# Shaping an antibody Fv against a DUF7674 protein

The target is a DUF7674 family protein from Flavobacterium sp., possibly just one domain of it. The site is mostly helical and combines a hydrophobic patch, a short loop and several positively charged side chains.

Target sequence: MKNQITNVYKQAERLAAITKTAIILGNITRAKKCLSVAESLFVSGTKETQNAITNVYVFSISQFIELR

Starting Fv: VH: EVQLQQSGPELVKPGASVKISCKASGYTFTDHQMNWVKQSHGKSLEWIGDIDPEDGETSYNQKFKARATLTVDKSSSTAYMELRSLTSEDSAVYYCVKRDDLDPDDKSKEVWGTGTTVTVSS VL: DIVMTQSPASLAVSLGQRATISCRASKSLLVDGLQLVHWYQQKPGQPPKLLIYLGYNLESGVPVRFSGSGSGTDFTLNIHPVEEEDVATYYCQHRQPGSVTFGSGTKLEIK

Co-folded model of the target and the binder:
């Protein structure tokens, strides 16, 4: 249980990093695909996956966009 | 294996247009941005623009924006670049480029097309 | 627009020695901890090939004798030891939304 929860949060961190890098480099196709993956994970995910998307991915992306 | 096969060489007159094709194989066409790059005789490399193959959204280098049009045909996995109002300065090799994500954890590679030589002569 | 100034224009190096190629940007390329500079190799008759991305990361399949370093505005591609197959022109590149800029290139030869 703990390892699976940690893995989901690490996956959300990685997806956020990939999304930010794509935006910074102007890779719009990749950025849109990453956002679609995050949306799919939230819609169909467990409660823990939804928490990881909200608390890690969305938070990280929101901060990133606000600073721009 | 990822391949970008471009259309053959073009010999055109000043003022004409050219439309270059780039047929993609070996990957999901709509997953990766397609870029176009000009290489002038000798060395000079210039980015023309890019296109999202999923929805056709484009960005252009301002130098080319008035004369270049990027499109895709999803059903044939083919990208196109049209360049209008050609001058001798447009004589170059043109490449399509499947964009890499530039992510250390993703092994997806950047792939360059075979190149299309355009010669503009009177 | 960012200008990428590359030097030298050409370079002759003995087999087994170090080749050093410099690229200077007109403004800092550091964005959110990323160095937005990339290095390409172009052998005669071939399209360019990505070697190094984001300052110092090797693209898959690139030998470890290639390395990138530097930060901010000053970047370096090193090749050590130089081998015969390294005869090529090398380009630095910067990418950002709506803008991709290449250096003018450095031709490497074996002396």
């Amino acid at each position: 249980m703990k390892n699976q929860i940690t893995n989901v949060y690490k996956q959300a961190e990685r997806l956020a990093a990939i999304t930010k890098t794509a935006i910074i480099l102007g890779n719009i196709t990749r950025a849109k695909k990453c956002l679609s993956v995050a949306e799919s994970l939230f819609v169909s995910g467990t409660k823990e996956t939804q928490n990881a998307i909200t608390n890690v991915y969305v938070f990280s992306i929101s901060q990133f966009i606000e600073l721009r | 294996e990822v391949q970008l096969q471009q259309s053959g060489p073009e010999l055109v007159k000043p003022g004409a247009s050219v439309k270059i094709s780039c047929k993609a194989s070996g990957y999901t066409f709509t997953d990766h941005q397609m870029n176009w790059v000009k290489q002038s005789h000798g060395k000079s490399l210039e980015w023309i623009g890019d296109i999202d193959p999923e929805d056709g959204e484009t960005s252009y280098n301002q130098k080319f924006k008035a004369r270049a049009t990027l499109t895709v045909d999803k059903s044939s996995s083919t990208a196109y670049m049209e360049l209008r109002s050609l001058t001798s300065e447009d004589s170059a090799v043109y490449y399509c480029v499947k964009r890499d994500d530039l992510d250390p954890d993703d092994k997806s590679k950047e792939v360059w097309g075979t190149g299309t030589t355009v010669t503009v002569s009177s | 627009d960012i200008v990428m100034t590359q030097s030298p224009a050409s370079l002759a190096v003995s087999l087994g020695q170090r080749a050093t190629i410099s690229c200077r940007a007109s403004k800092s390329l550091l964005v959110d901890g990323l160095q937005l500079v990339h290095w390409y190799q172009q052998k005669p008759g071939q399209p360019p090939k990505l070697l190094i991305y984001l300052g110092y990361n090797l693209e898959s399949g690139v030998p470890v004798r290639f390395s990138g370093s530097g930060s901010g505005t000053d970047f370096t591609l090193n090749i050590h030891p130089v081998e015969e197959e390294d005869v090529a022109t090398y380009y630095c590149q910067h990418r950002q939304p709506g803008s991709v800029t290449f250096g003018s290139g450095t031709k490497l030869e074996i002396k």

Numbering runs sequentially along each chain. Antibody residues are marked VH or VL, and unmarked residues belong to the target. Every structure and outcome here comes from comparing computer models, not from experiments.

At the start, acidic VH residues face Arg14, Arg30, Lys32 and Lys33, while VL loops cover Thr21, Ile24 and Leu25. Each round modifies the baseline, the best design so far.

## Round 1: VH 103

VH p.Asp103Glu lengthens a CDR-H3 side chain that forms a salt bridge with Arg14.

The variant scores below the baseline and has no reliable pose. The charge is unchanged, so the extra carbon may be awkward for this loop in its starting context.

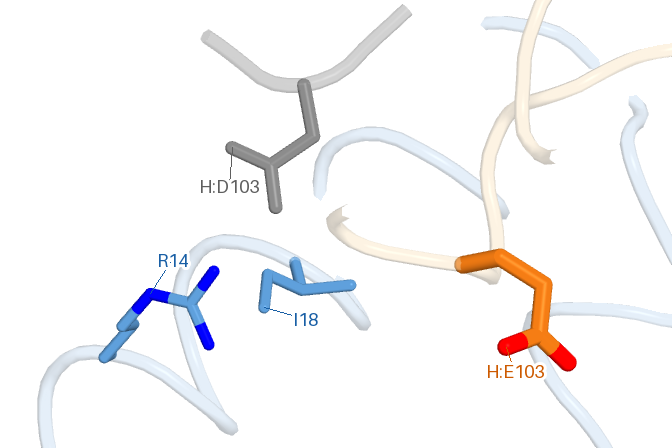
VH p.Asp103Glu near Arg14 and Ile18, with the old side chain gray, the new one orange and target residues blue. Dashes in these pictures mark polar contacts in a single prediction; the text follows the consensus of the predictions, so the two can differ.

## Round 2: VH 31, 101 and 106

VH p.Asp31Leu removes a salt-bridge partner of Lys33. VH p.Asp101Glu and p.Asp106Glu lengthen two acids paired with Arg30.

The combination is predicted to be deleterious, and its placement is uncertain. Lost charge or altered reach could be responsible.

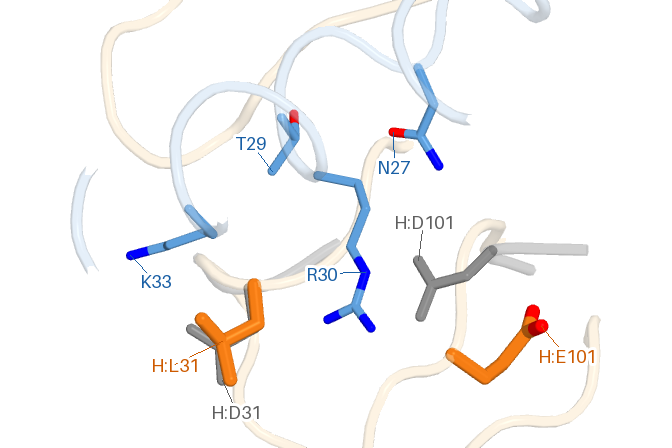
VH p.Asp101Glu and p.Asp31Leu beside Asn27, Thr29, Arg30 and Lys33.

## Round 3: VH 99 and 103

VH p.Arg99Met replaces a residue that hydrogen-bonds to the Leu25 backbone and rests against Asn27. It comes with VH p.Asp103Glu, at the Arg14 salt bridge.

This pair scores below the baseline, again without a dependable pose. Since the glutamate is unfavorable alone, we learn little about the methionine.

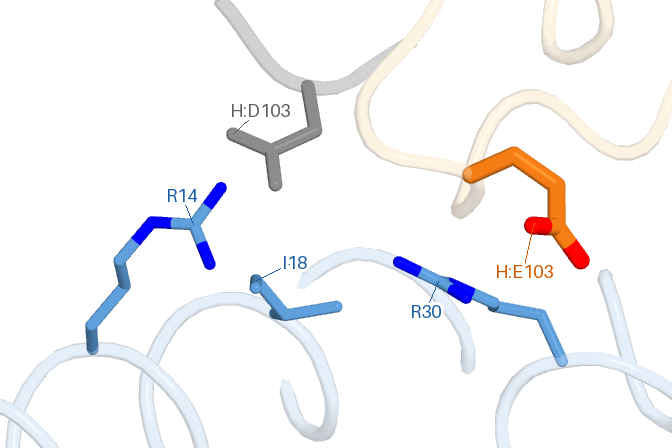
VH p.Asp103Glu with Arg14, Ile18 and Arg30.

## Round 4: VH 30, VL 36 and 97

VH p.Thr30Asp changes a residue that only grazes Thr29 and Lys33. VL p.Leu36Met and p.Pro97Ile alter two that lie against Ile24, the proline also meeting Gly26.

Together they are predicted to be deleterious. The model cannot place the Fv with confidence, leaving the cause unresolved.

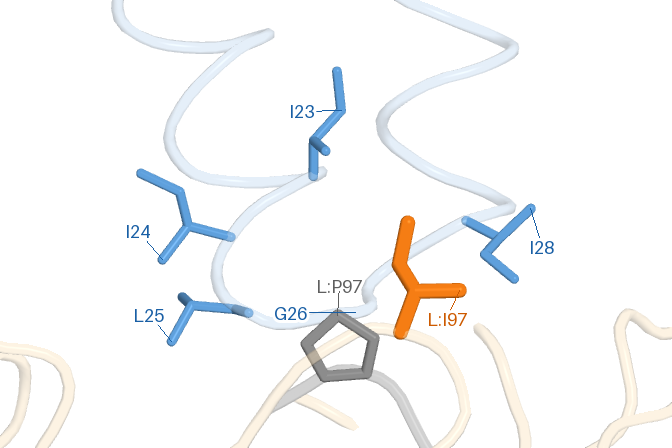
VL p.Pro97Ile beside target residues Ile23 to Gly26 and Ile28.

## Round 5: VL 54

VL p.Leu54Gly removes the CDR-L2 side chain that sits against Leu25.

The result scores below the baseline, with no trustworthy pose. Glycine offers no hydrophobic cover and can loosen a loop, and either effect might matter.

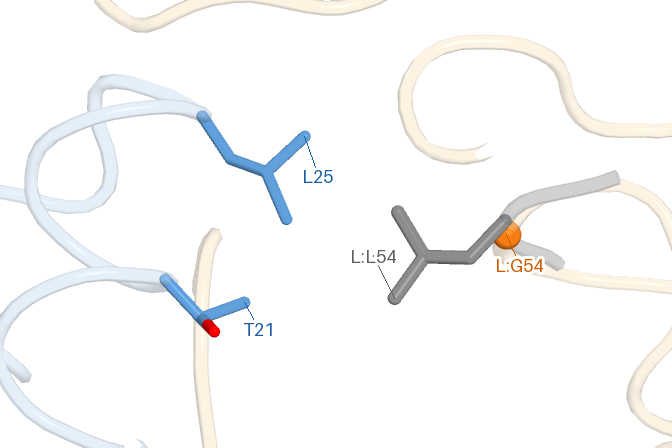
VL p.Leu54Gly near Thr21 and Leu25.

## Round 6: VH 101 and VL 31

VH p.Asp101Asn neutralizes a residue that leans on Arg30 and forms a salt bridge with it. VL p.Val31Asp adds charge at a contact with Ile24.

The pair is predicted to be beneficial and becomes the baseline. VL Asp31 still touches Ile24 and gains a salt bridge to Arg68, while VH Asn101 stays against Arg30. Elsewhere, VH Gln33 meets Asn27 and VL Leu54 leaves Leu25. The new charge pair may help, and Arg30 still has acidic partners, now including VH Asp103. Neither replacement can be credited alone.

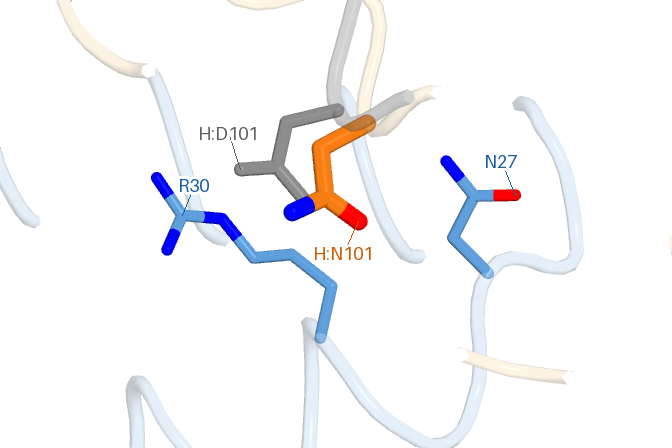
VH p.Asp101Asn next to Asn27 and Arg30.

## Round 7: VH 52 and 102, VL 31

VH p.Asp52Phe replaces an acid that hydrogen-bonds to Thr29 and pairs with Lys32. VH p.Leu102Ala trims a contact with Leu25, and VL p.Asp31Ser changes the residue touching Ile24 and Arg68.

This set scores far below the baseline and yields no convincing pose. Giving up two salt bridges, a hydrogen bond and some packing at once is plausibly too costly.

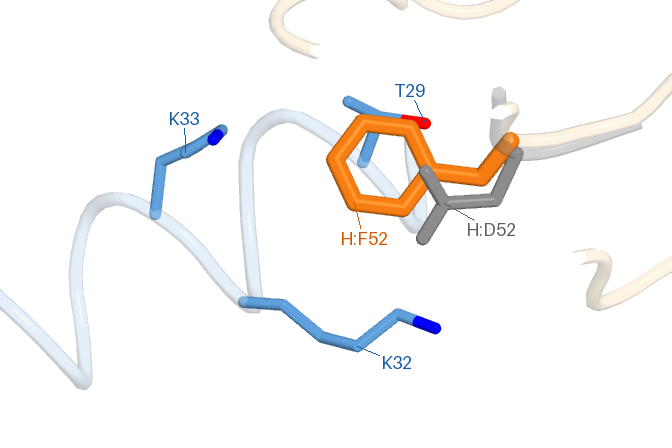
VH p.Asp52Phe with Thr29, Lys32 and Lys33.

## Round 8: VH 102 and 103, VL 34

VH p.Leu102Met alters the contact with Leu25, VH p.Asp103Val removes an acid paired with Arg30, and VL p.Leu34Gly deletes a side chain resting on Thr21.

The trio is predicted to be deleterious, and the Fv docks differently. VH Met102 only brushes Gln11 and Val37, VH Val103 lies against Arg14 and Ile18, and VL Gly34 makes a backbone hydrogen bond with Ser44. These contacts apparently fail to make up for the earlier arrangement.

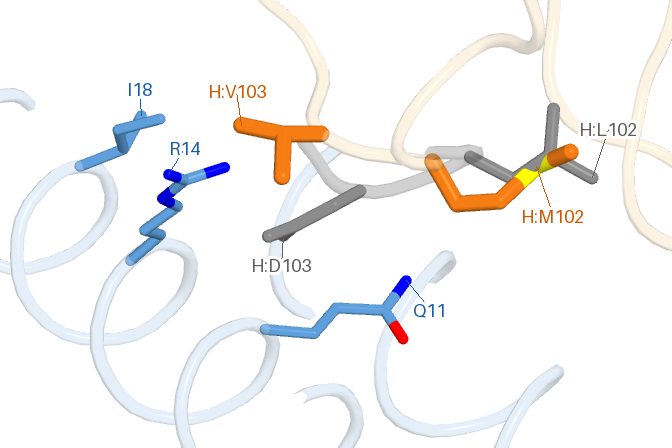
VH p.Asp103Val and p.Leu102Met near Gln11, Arg14 and Ile18.

## Round 9: VH 101 and VL 97

VH p.Asn101Tyr and VL p.Pro97His put aromatic rings at positions touching Arg30 and Gly26, respectively.

The predicted effect is neutral, so the baseline stays. VH Tyr101 keeps the Arg30 contact and VL His97 reaches both Gly26 and Ile28, but VH Asp106 loses its salt bridge to Arg30. There seems to be room for both rings, with no net benefit.

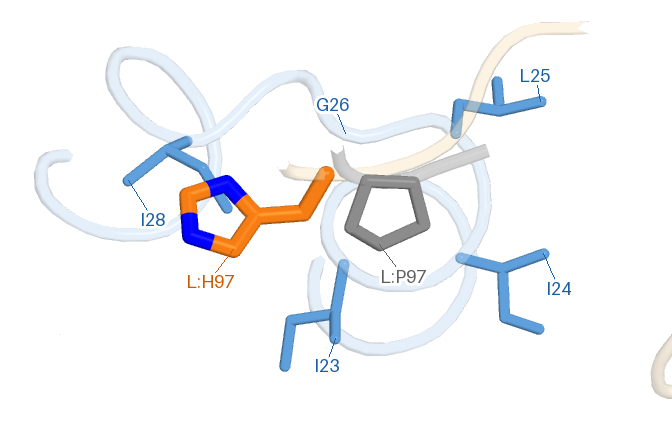
VL p.Pro97His alongside Ile23 to Gly26 and Ile28.

## Round 10: VH 55 and 103, VL 97

VH p.Asp55His and p.Asp103Glu change the salt-bridge partners of Lys32 and Arg30, respectively. VL p.Pro97Ala replaces the ring lying against Gly26.

The variant scores far above the baseline, and all three replacements carry forward. VH His55 hydrogen-bonds to Lys32, VH Glu103 keeps the Arg30 bridge while touching Ile18, and VL Ala97 forms a backbone-to-backbone hydrogen bond with Ile24. VL Leu54 returns to Leu25, as VH Leu102 loses that contact and VH Asp106 loses Arg30.

Unlike proline, alanine has a backbone NH to donate, which may explain the new bond. The credit cannot be divided, but the glutamate that was unfavorable in round 1 is at least tolerated here.

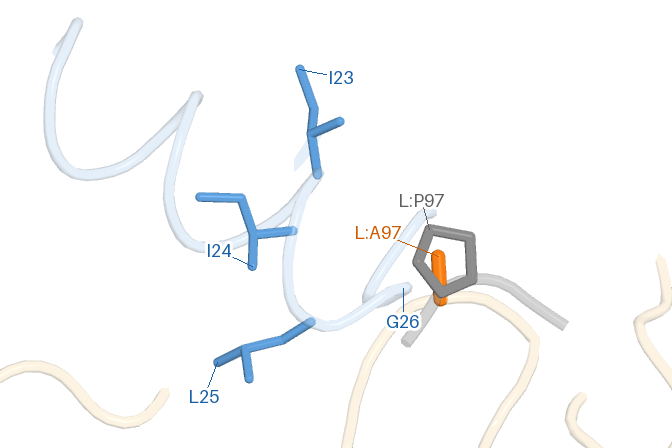
VL p.Pro97Ala beside Ile23, Ile24, Leu25 and Gly26.

## Round 11: VH 99

VH p.Arg99Met returns, this time alone, replacing the arginine that hydrogen-bonds to the Leu25 backbone and touches Asn27.

It is predicted to be beneficial and joins the baseline. VH Met99 nestles against Leu25 and Asn27, while VH Gln33 gains hydrogen bonds to the Ile28 backbone and to both the backbone and side chain of Thr29. An uncharged, flexible residue probably suits this hydrophobic spot on a positive surface. The same replacement did not rescue round 3, so its benefit may depend on the intervening changes.

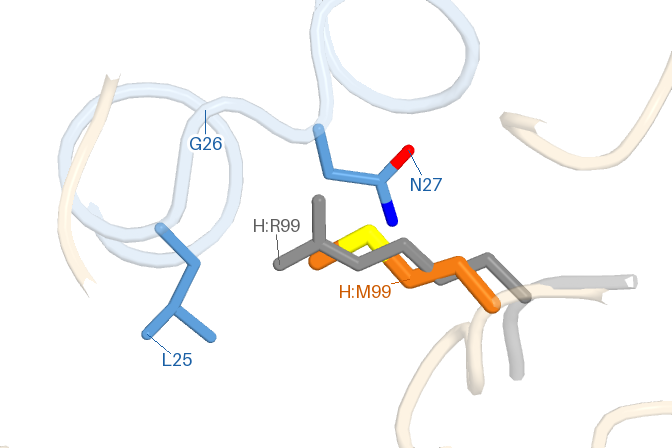
VH p.Arg99Met with Leu25, Gly26 and Asn27.

## Round 12: VL 95

VL p.Arg95Ser shortens a CDR-L3 residue that lies against Leu25.

This single replacement scores far below the baseline, and the pose becomes unreliable. Arginine's long carbon stem may provide packing or loop support that serine cannot.

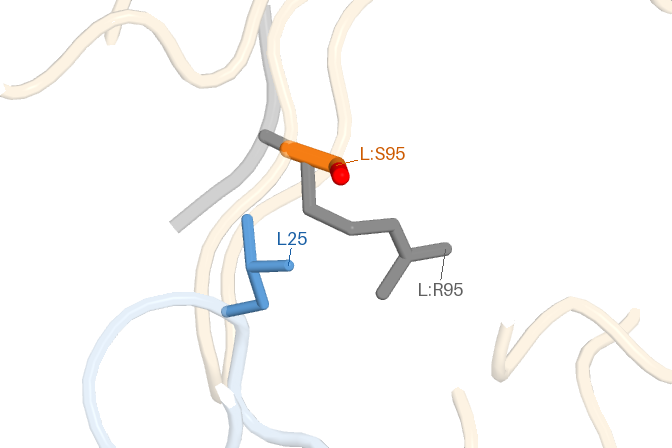
VL p.Arg95Ser near Leu25.

## Round 13: VL 32 and 54

VL p.Asp32Arg reverses the charge of a residue touching Ile24 and Phe64. VL p.Leu54Phe enlarges a contact with Leu25.

The pair is predicted to be strongly deleterious. Both positions keep their contacts, and VL Phe54 adds Thr21. VH Asp31 and VH Leu102 gain packing on Lys33 and Leu25, respectively, but VH Asp52 and VH Glu57 leave Ile28, and VH Glu54 loses its Lys33 bridge. Repulsion from Lys20 and Arg68, or a shift caused by the larger ring, could be at fault.

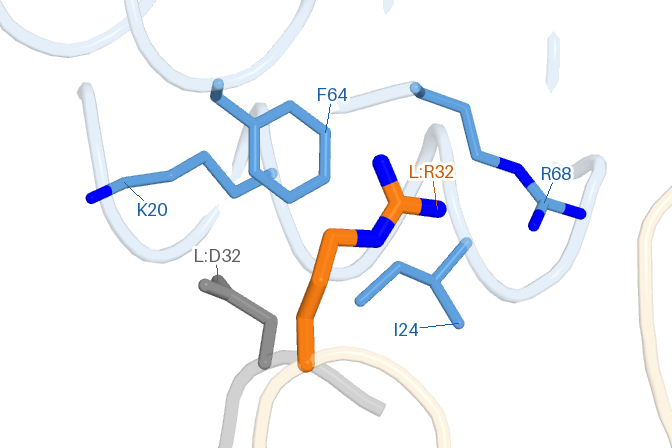
VL p.Asp32Arg among Lys20, Ile24, Phe64 and Arg68.

## Round 14: VL 36 and 97

VL p.Leu36Ile reshapes a side chain against Ile24, and VL p.Ala97Glu adds charge where the backbone bonds to that same residue.

The design scores far below the baseline, with no credible pose. An acid may be poorly accommodated in this nonpolar area, though isoleucine's different branching could also contribute.

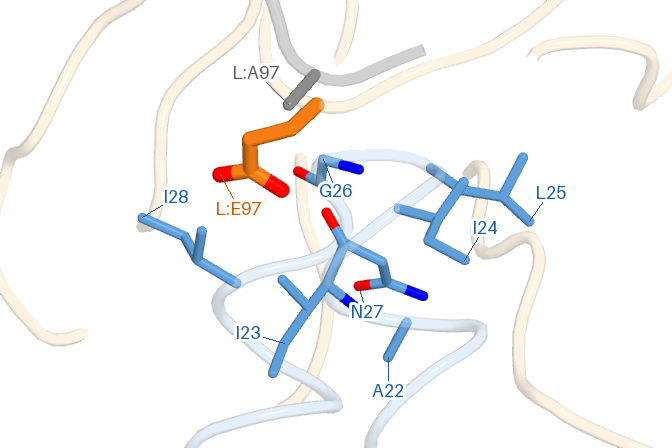
VL p.Ala97Glu beside the stretch from Ala22 to Ile28.

## Round 15: VL 97

VL p.Ala97Ser adds a hydroxyl to the residue whose backbone hydrogen-bonds to Ile24.

The replacement is predicted to be neutral, and alanine stays. VL Ser97 keeps the bond, as expected for an interaction made by the main chain.

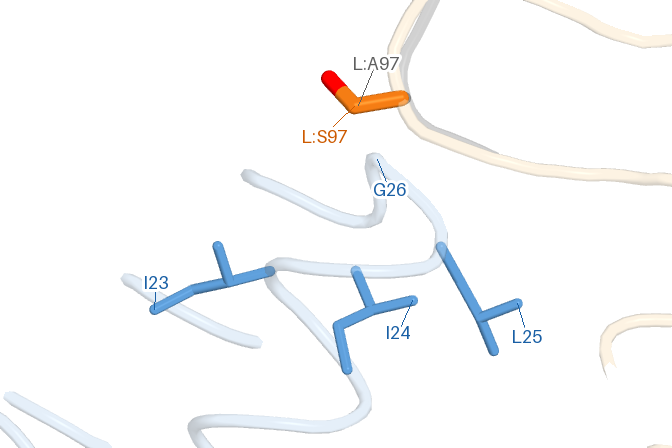
VL p.Ala97Ser near Ile23, Ile24, Leu25 and Gly26.

## The final design

The best design comes from round 11. It scores far above the start and has a confidently predicted interface. It carries VH p.Asp55His, p.Arg99Met, p.Asp101Asn and p.Asp103Glu, plus VL p.Val31Asp and p.Pro97Ala.

Final Fv: VH: EVQLQQSGPELVKPGASVKISCKASGYTFTDHQMNWVKQSHGKSLEWIGDIDPEHGETSYNQKFKARATLTVDKSSSTAYMELRSLTSEDSAVYYCVKMDNLEPDDKSKEVWGTGTTVTVSS VL: DIVMTQSPASLAVSLGQRATISCRASKSLLDDGLQLVHWYQQKPGQPPKLLIYLGYNLESGVPVRFSGSGSGTDFTLNIHPVEEEDVATYYCQHRQAGSVTFGSGTKLEIK

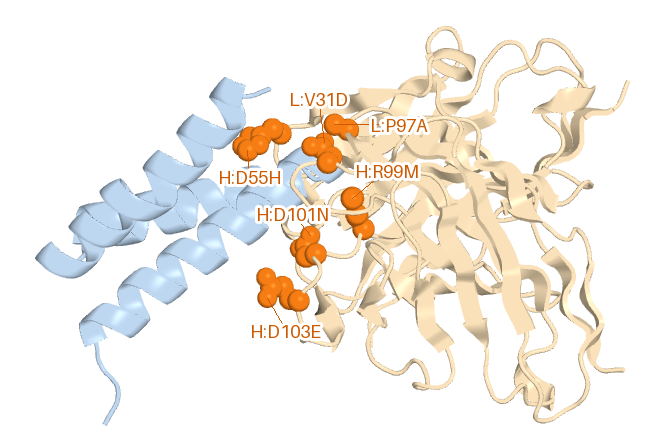
The final complex, with the target pale blue, the Fv pale orange and side chains that differ from the start as orange spheres.

## What this target wants

The predictions favor close packing over Ile24 and Leu25. VL Leu36, VL Leu54, the long VL Arg95 and the uncharged VH Met99 supply it, with VL Leu34 on neighboring Thr21. At VL 97, alanine or serine supports a backbone hydrogen bond to Ile24. VH Gln33 provides polar partners for the stretch from Gly26 to Thr29.

Around that center, the models favor acids facing the target's positive charges: VH Asp31 and Glu54 for Lys33, VH Asp52 and Glu57 for Lys32, VH Glu103 for Arg14 and Arg30, and VL Asp31 for Arg68. Where other acids are nearby, hydrogen-bonding residues such as VH His55 and Asn101 can serve instead.

The clearest things to avoid are cutting VL 54 down to glycine and VL 95 down to serine. Positive charge at VL 32, an acid at VL 97 and removal of several salt bridges also look unfavorable, though each was tried only alongside other changes. Finally, judge replacements in context: VH Glu103 is predicted to hurt the starting Fv, yet belongs to the best design.